# Antibody mutations at an Amphi-Trp domain interface

The target was the Amphi-Trp domain-containing protein from [Candida] subhashii.

Target sequence: MSQKESFELTIKADSSMGDVKELMENVLDLGGTIIEQTPEHNSLEIRLPRGKINDLDVSHVEHLQYVDDSKGETTTW

Starting antibody Fv, numbered sequentially along each chain: VH: EVQLQESGPGLVKPSQSLSLTCTVTGYSISSGHFWNWLRQLPGNKLEWMGYILYDGFTVYNPSLKRRISITRDTSKNQFFLQLNSVTTEDTATYYCARDLSRRRGDNSYWGQGTSVTVSS VL: DIQMTQTTSSLSASLGDRVTISCRASQDVGTYLNWYQQKPDGTVKLLIYYASKLQSGVPSRFSGSGSGTDYSLTISNLDQDDIATYFCQQDHSLPDTFGGGTKLEIK

Modelled complex:
């Protein structure tokens, strides 16, 4: 099984909590996990199976950044 | 056929912890949806307490964030509420629910509710 | 927190009537507004989501409308089974919040 990839998503400022819930469901439907939500930064940290980022619905995402897990010793699942 | 059932003690003393179990049948809590705890305080005051997603991620109502913990046991298909340092103001009927609302239009399924009284 | 206000706490109507239950939000909730029915035995179910969309399995005599801060639930052709308390709830901003409920009685 390939490793998961981590991303930090910055959510568009005009998004509702309902929009964020749908984004979370999309992540989980793709086999991902929710790592962290930081409302004060309007951000969501996620993990997705390798390559699945291309299938994510980013309509409410302003910025998407790959998070390098090598320094943080991110565990394999 | 999705069913949720709350269980736990109906009486809790002030300053102790309230612990409730939601037992789910007809759907695996690790397969989808948001798994919520809510309560109905006196005067018909419904309050959303928090949820646990089907991957285990939790989101809490900020008003409760220092006292609440939601956990689960996927092998028993159960999720749990722990509310610490309770006072008489925590007396309520507690509900567990699959989802509240979604744009996808799935049914929101609620348990029957369990009454908890906080009293000396 | 967004406060949800249902100014009518109880409502009495006759079988076959049409009633409208109002809900006001303290700020714009962008149609992220839902309606729930709580039966006297405590059973709760979702009726309307996204202000106007009918939940599967709910009779079409239930309808929702509104935008911004003002929303309403309309129940047509009232039936004995409609005796319940109706709550609005917003899903726009954390935390989810509910109105105080409107109890419907059939006279």
């Amino acid at each position: 099984m390939s490793q998961k990839e981590s991303f930090e998503l910055t959510i568009k400022a005009d998004s509702s909590m309902g929009d964020v819930k749908e984004l979370m469901e999309n992540v989980l439907d793709l086999g991902g996990t929710i790592i962290e939500q930081t409302p004060e930064h309007n951000s969501l940290e996620i993990r997705l199976p390798r390559g699945k980022i291309n299938d994510l619905d980013v309509s409410h995402v302003e910025h998407l950044q790959y998070v390098d897990d090598s320094k943080g010793e991110t565990t394999t699942w | 056929e999705v069913q949720l059932q709350e269980s736990g003690p109906g009486l809790v003393k002030p300053s102790q912890s309230l612990s409730l179990t939601c037992t789910v049948t007809g759907y695996s809590i690790s397969s989808g949806h948001f798994w919520n705890w809510l309560r109905q305080l006196p005067g018909n005051k419904l309050e959303w307490m928090g949820y646990i997603l089907y991957d285990g991620f939790t989101v809490y109502n900020p008003s409760l964030k220092r006292r609440i913990s939601i956990t689960r046991d996927t092998s028993k298909n159960q999720f749990f509420l722990q509310l610490n340092s309770v006072t008489t103001e925590d007396t309520a009927t507690y509900y567990c629910a699959r989802d509240l609302s979604r744009r996808r239009g799935d049914n929101s399924y609620w348990g029957q509710g369990t009454s908890v009284t906080v009293s000396s | 927190d967004i406060q949800m206000t249902q100014t009518t706490s109880s409502l009495s109507a006759s079988l076959g009537d049409r009633v409208t239950i109002s809900c006001r939000a303290s700020q714009d909730v962008g149609t992220y507004l839902n309606w729930y029915q709580q039966k006297p035995d405590g059973t709760v179910k979702l009726l309307i989501y996204y202000a106007s969309k009918l939940q599967s399995g709910v009779p079409s005599r239930f309808s929702g409308s509104g935008s911004g801060t003002d929303y309403s639930l309309t129940i047509s052709n009232l039936d004995q089974d409609d005796i319940a308390t109706y709550f609005c709830q917003q899903d726009h901003s954390l935390p989810d919040t509910f109105g105080g409920g409107t109890k419907l009685e059939i006279k």

All structures and effects on binding described here were predicted by computation, not measured experimentally.

## Heavy-chain loops and light-chain positions 32 and 91

The first candidate, heavy-chain F57V in CDR-H2 with R102H in CDR-H3, ranked far lower than the starting design. F57 had lain across target strand residues I34 to Q37, and R102 had formed a salt bridge with target E25. The candidate could not be placed reliably on the target. Valine's smaller surface, histidine's weaker charge or both may have been responsible.

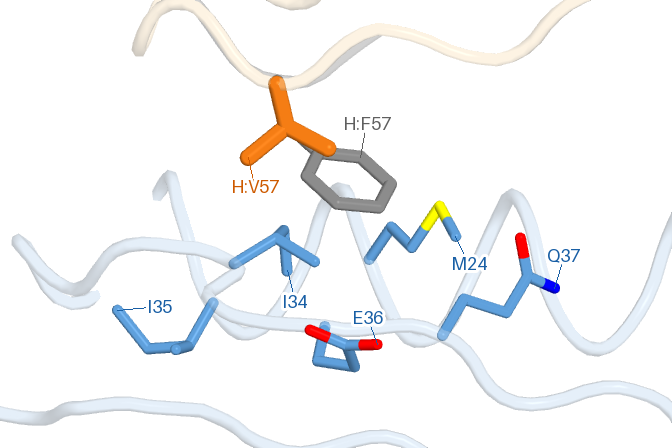
Heavy-chain F57V is superimposed on the earlier pose near target M24 and I34 to Q37, with the old side chain gray, the new one orange and target residues blue. Each close-up shows one of several predicted models, with close polar atoms joined by dashes; a bond that most other predictions lack is treated as absent in the text.

Light-chain Y32R in CDR-L1 with D91L in CDR-L3 ranked lower. Y32 had hydrogen-bonded to target S16 and D19, and the backbone of D91 to that of target G18. The new pose was uncertain, so the loss of the ring could not be separated from the loss of the acid.

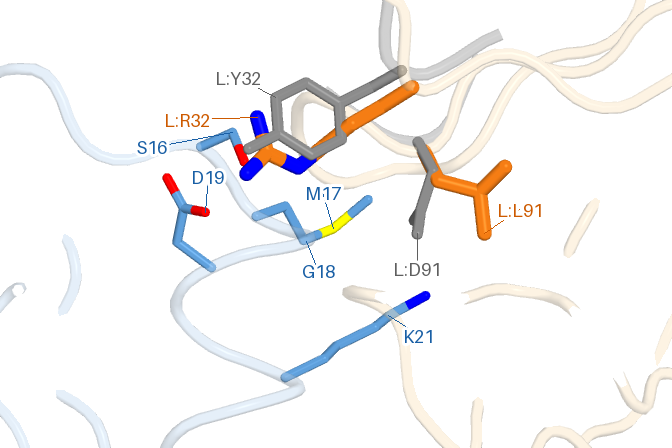
Light-chain Y32R and D91L are overlaid on the earlier pose beside target S16 to D19 and K21.

Light-chain D91E alone was expected to enhance affinity greatly and became the running best. Glutamate kept the backbone bond to target G18 and added a salt bridge with target K21, probably because its extra methylene brought the charge within reach. This gain came although heavy-chain R104 lost its bridge to target E25 and light-chain Y32 its contact with target G18.

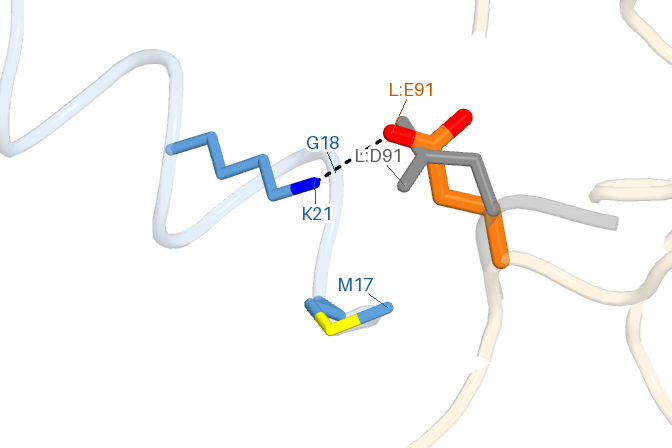
Light-chain D91E is shown with target M17, G18 and K21.

## Around the target helix

Heavy-chain Y51V in CDR-H2 ranked far lower than the running best. The tyrosine had rested against target K21, whereas the valine candidate had no dependable pose. A short, branched side chain presumably could not replace the ring alongside the lysine.

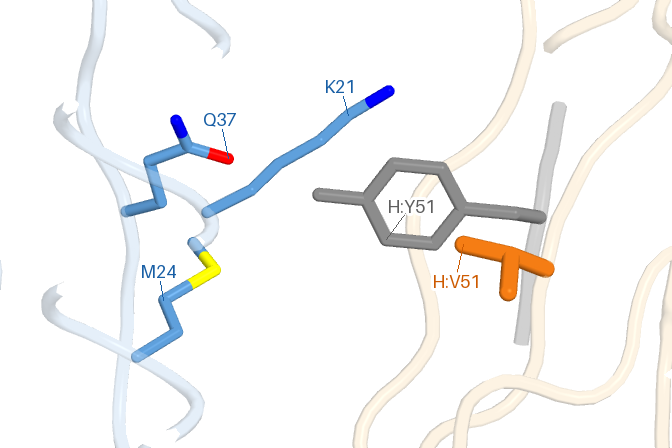
Heavy-chain Y51V is shown near target K21, M24 and Q37.

Heavy-chain H33F in CDR-H1 with Y54S in CDR-H2 ranked higher, and both were carried forward. Neither residue at position 33 touched the target consistently. Y54 had contacted target L28 and hydrogen-bonded to target D29 and the E25 backbone, while serine only grazed L28. Heavy-chain D55 gained contact with target T33, and light-chain Y32 with target G18 and D19, but heavy-chain F34 lost target E25. These contacts did not clearly explain the improvement, and neither mutation was tested alone.

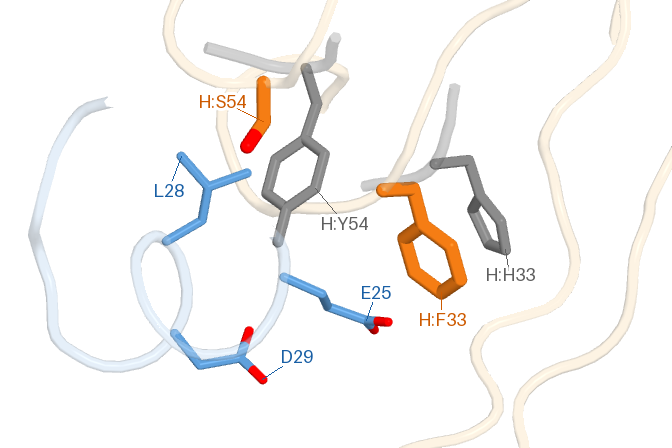
Heavy-chain Y54S and H33F are shown with target E25, L28 and D29.

Heavy-chain L53N in CDR-H2 with R103S in CDR-H3 was predicted to reduce affinity sharply. L53 had covered target M24 and L28, while R103 had lain along target E25 and N26 and paired with D29. No reliable pose emerged. Either a polar amide on a hydrophobic patch or the loss of positive charge beside an acidic one could account for the decline.

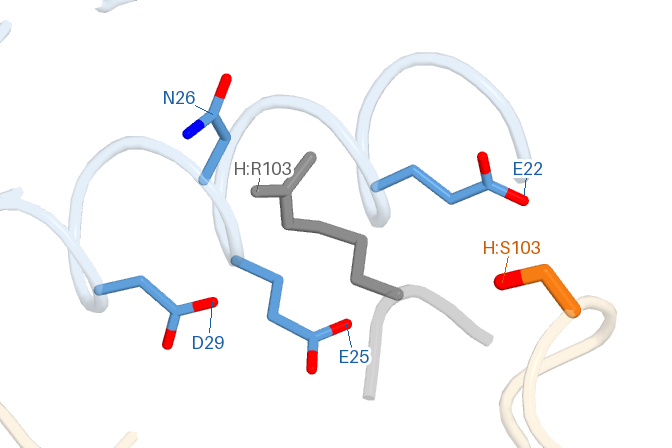
Heavy-chain R103S is superimposed on the earlier pose near target E22, E25, N26 and D29.

Light-chain Y50A in CDR-L2 with the reversion E91D ranked lower. Alanine gave up the tyrosine's hydrogen bond to target E22. Aspartate lost the bridge to target K21 and only brushed target G18. The result agreed with the earlier preference for glutamate, although Y50A may have contributed.

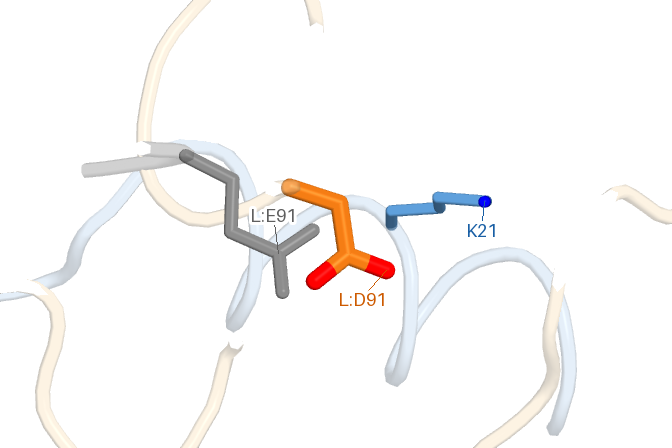
Light-chain E91D is shown beside target K21.

## CDR-L3 and the target strands

Restoring tyrosine with heavy-chain S54Y, together with light-chain H92V in CDR-L3, gave a far lower rank. S54 had scarcely reached target L28, while H92 had leaned on target S16 and shared a backbone hydrogen bond with M17. The candidate's placement was uncertain. Because earlier designs had accommodated Y54, the branched valine may have disturbed the light-chain loop, but its effect was not isolated.

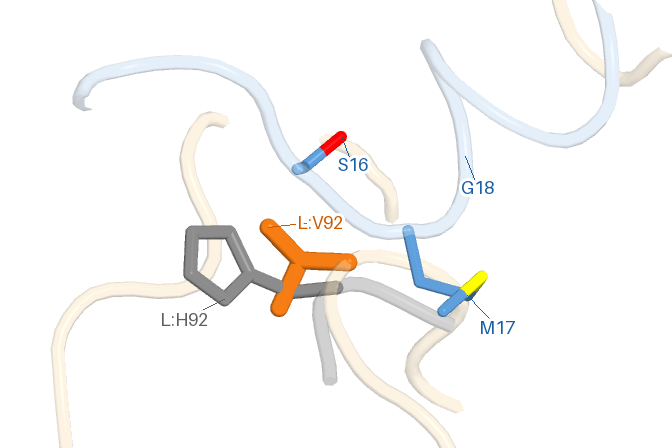
Light-chain H92V is overlaid on the earlier pose beside target S16, M17 and G18.

Heavy-chain F57W with R104W in CDR-H3 was expected to reduce affinity greatly. F57 had covered target I34 to Q37, and in this comparison R104 had bridged to both target E25 and D29. The candidate lacked a trustworthy pose. Tryptophan may have been too bulky at the strands, and it could not supply the arginine's charge.

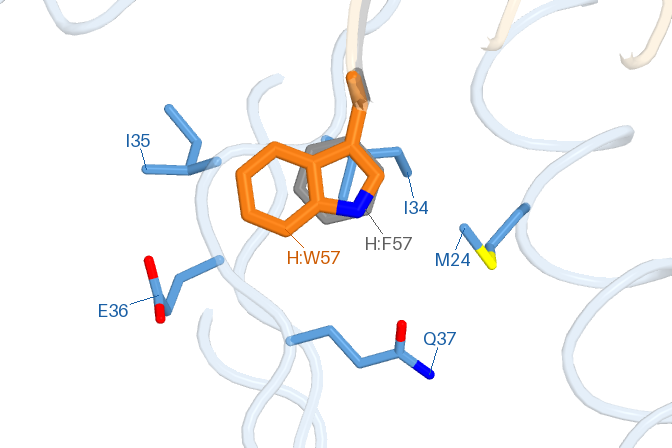
Heavy-chain F57W is superimposed on the earlier pose with target M24 and I34 to Q37.

Light-chain E91A ranked far lower. The bridge to target K21 and the backbone bond to G18 both disappeared, and the antibody shifted, leaving A91 with a backbone hydrogen bond to target R47. Heavy-chain F57 picked up target M24, while heavy-chain D55 lost target T33. This single mutation suggested that the glutamate helped hold the whole orientation.

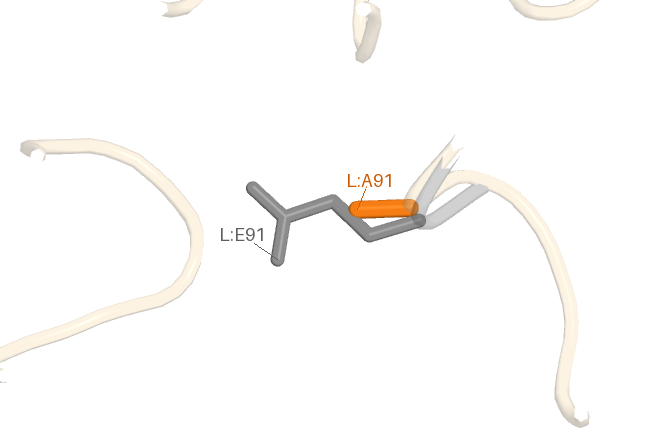
Light-chain E91A is shown with the old antibody overlaid on the new pose and no target residue close enough to draw.

Heavy-chain D55I in CDR-H2 with R103Y also ranked far lower, without a credible pose. D55 had touched target L28 and T33 and hydrogen-bonded to the I34 backbone, a bond that an isoleucine side chain cannot form. Tyrosine, like serine before it, lacked the charge that R103 had offered target D29. Either loss could have mattered.

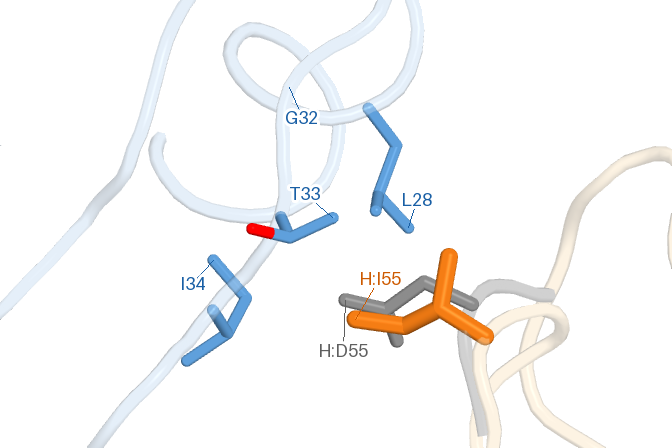
Heavy-chain D55I is shown near target L28, G32, T33 and I34.

## The start of the target helix and the periphery

Light-chain Y32W with D96S in CDR-L3 was expected to enhance affinity, and the pair joined the running best. Tryptophan kept the tyrosine's contacts with target S16, G18 and D19, extended to E22, and hydrogen-bonded to S16 instead of D19. D96 had made only marginal contact with target K21, whereas serine settled against target M17. Heavy-chain R102 also gained a salt bridge with target E22. Broader coverage by the larger ring was a plausible cause, but the credit could not be divided.

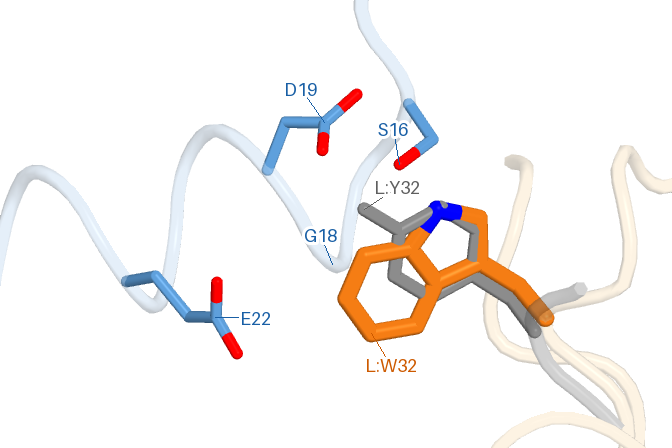
Light-chain Y32W is shown against target S16, G18, D19 and E22.

Heavy-chain L100V in CDR-H3 with light-chain L94F in CDR-L3 left the rank essentially unchanged and was not kept. Position 100 made no stable target contact with either residue, and phenylalanine met target M17 as leucine had, suggesting that either hydrophobic side chain could serve. Added contacts elsewhere, including a bridge from heavy-chain R103 to target E25, brought no evident benefit.

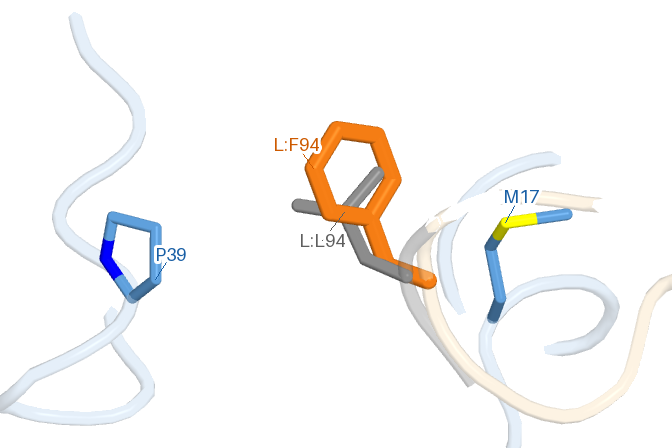
Light-chain L94F is shown near target M17 and P39.

Light-chain G30K in CDR-L1 ranked about level with the running best and was set aside. Glycine had made no lasting contact, while lysine hydrogen-bonded to the backbone of target D14. Such a peripheral bond may gain little in competition with water.

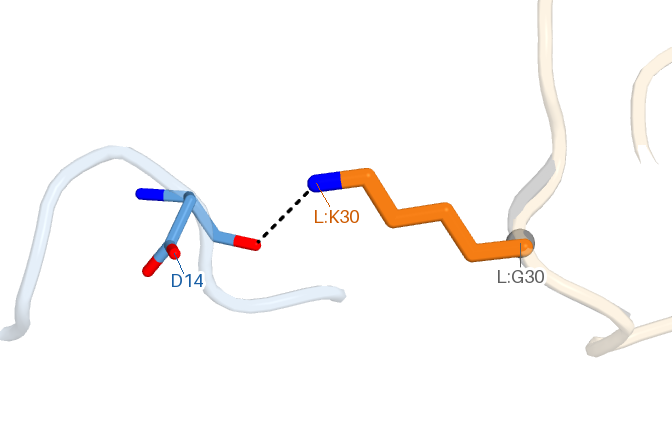
Light-chain G30K is shown beside target D14.

Heavy-chain S108A in CDR-H3 had no appreciable effect on predicted affinity and was not retained. Neither side chain engaged the target steadily. A bridge from heavy-chain R104 to target E25 reappeared, but it had come and gone between predictions.

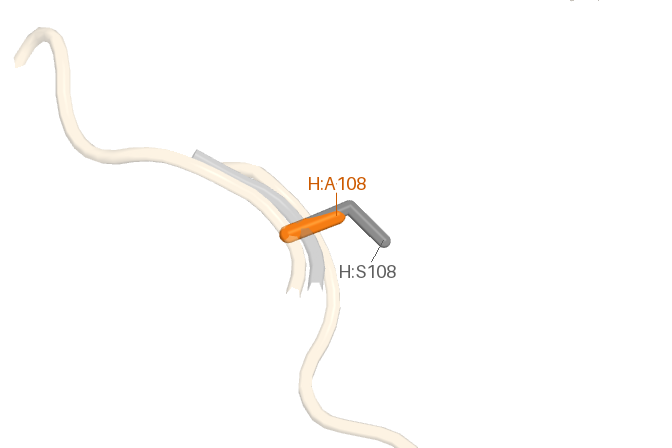
Heavy-chain S108A is shown with no target residue near enough to draw.

## The interface as a whole

The best design combined heavy-chain H33F and Y54S with light-chain Y32W, D91E and D96S. It ranked far higher than the starting design, and its interface was predicted with confidence.

Final sequence: VH: EVQLQESGPGLVKPSQSLSLTCTVTGYSISSGFFWNWLRQLPGNKLEWMGYILSDGFTVYNPSLKRRISITRDTSKNQFFLQLNSVTTEDTATYYCARDLSRRRGDNSYWGQGTSVTVSS VL: DIQMTQTTSSLSASLGDRVTISCRASQDVGTWLNWYQQKPDGTVKLLIYYASKLQSGVPSRFSGSGSGTDYSLTISNLDQDDIATYFCQQEHSLPSTFGGGTKLEIK

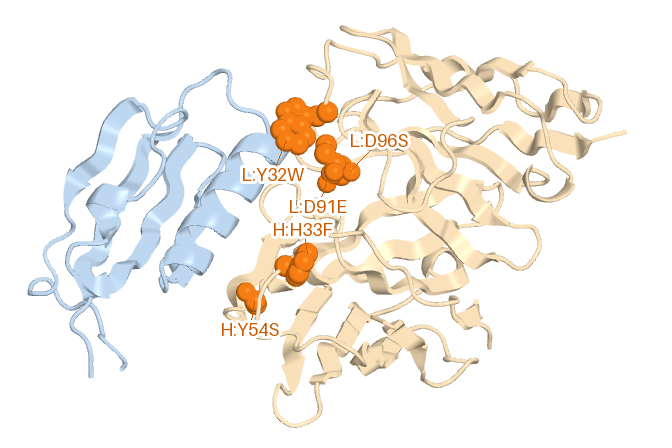
The final complex is shown with the target pale blue, the antibody pale orange and the mutated side chains as orange spheres.

The predictions most clearly favored two features around target K21, each supported by single mutations: glutamate at light-chain 91, rather than the shorter aspartate or alanine, and tyrosine rather than valine at heavy-chain 51. Heavy-chain D99 and F34 also met this lysine in the final model.

The other preferences rested on paired mutations and modelled contacts. At target S16 to D19, the predictions favored a large aromatic at light-chain 32, histidine at 92, a hydrophobic residue at 94 and serine at 96. The acidic face of target E22, E25 and D29 suited arginines at heavy-chain 102 to 104. Target M24 and L28 suited leucine at heavy-chain 53, next to a small serine at 54, while the strands suited a hydrogen-bonding aspartate at heavy-chain 55 and phenylalanine at 57.

The predictions disfavored candidates that removed these charges, made heavy-chain 53 polar or changed the size of heavy-chain 57, and extra peripheral contacts alone offered no clear gain.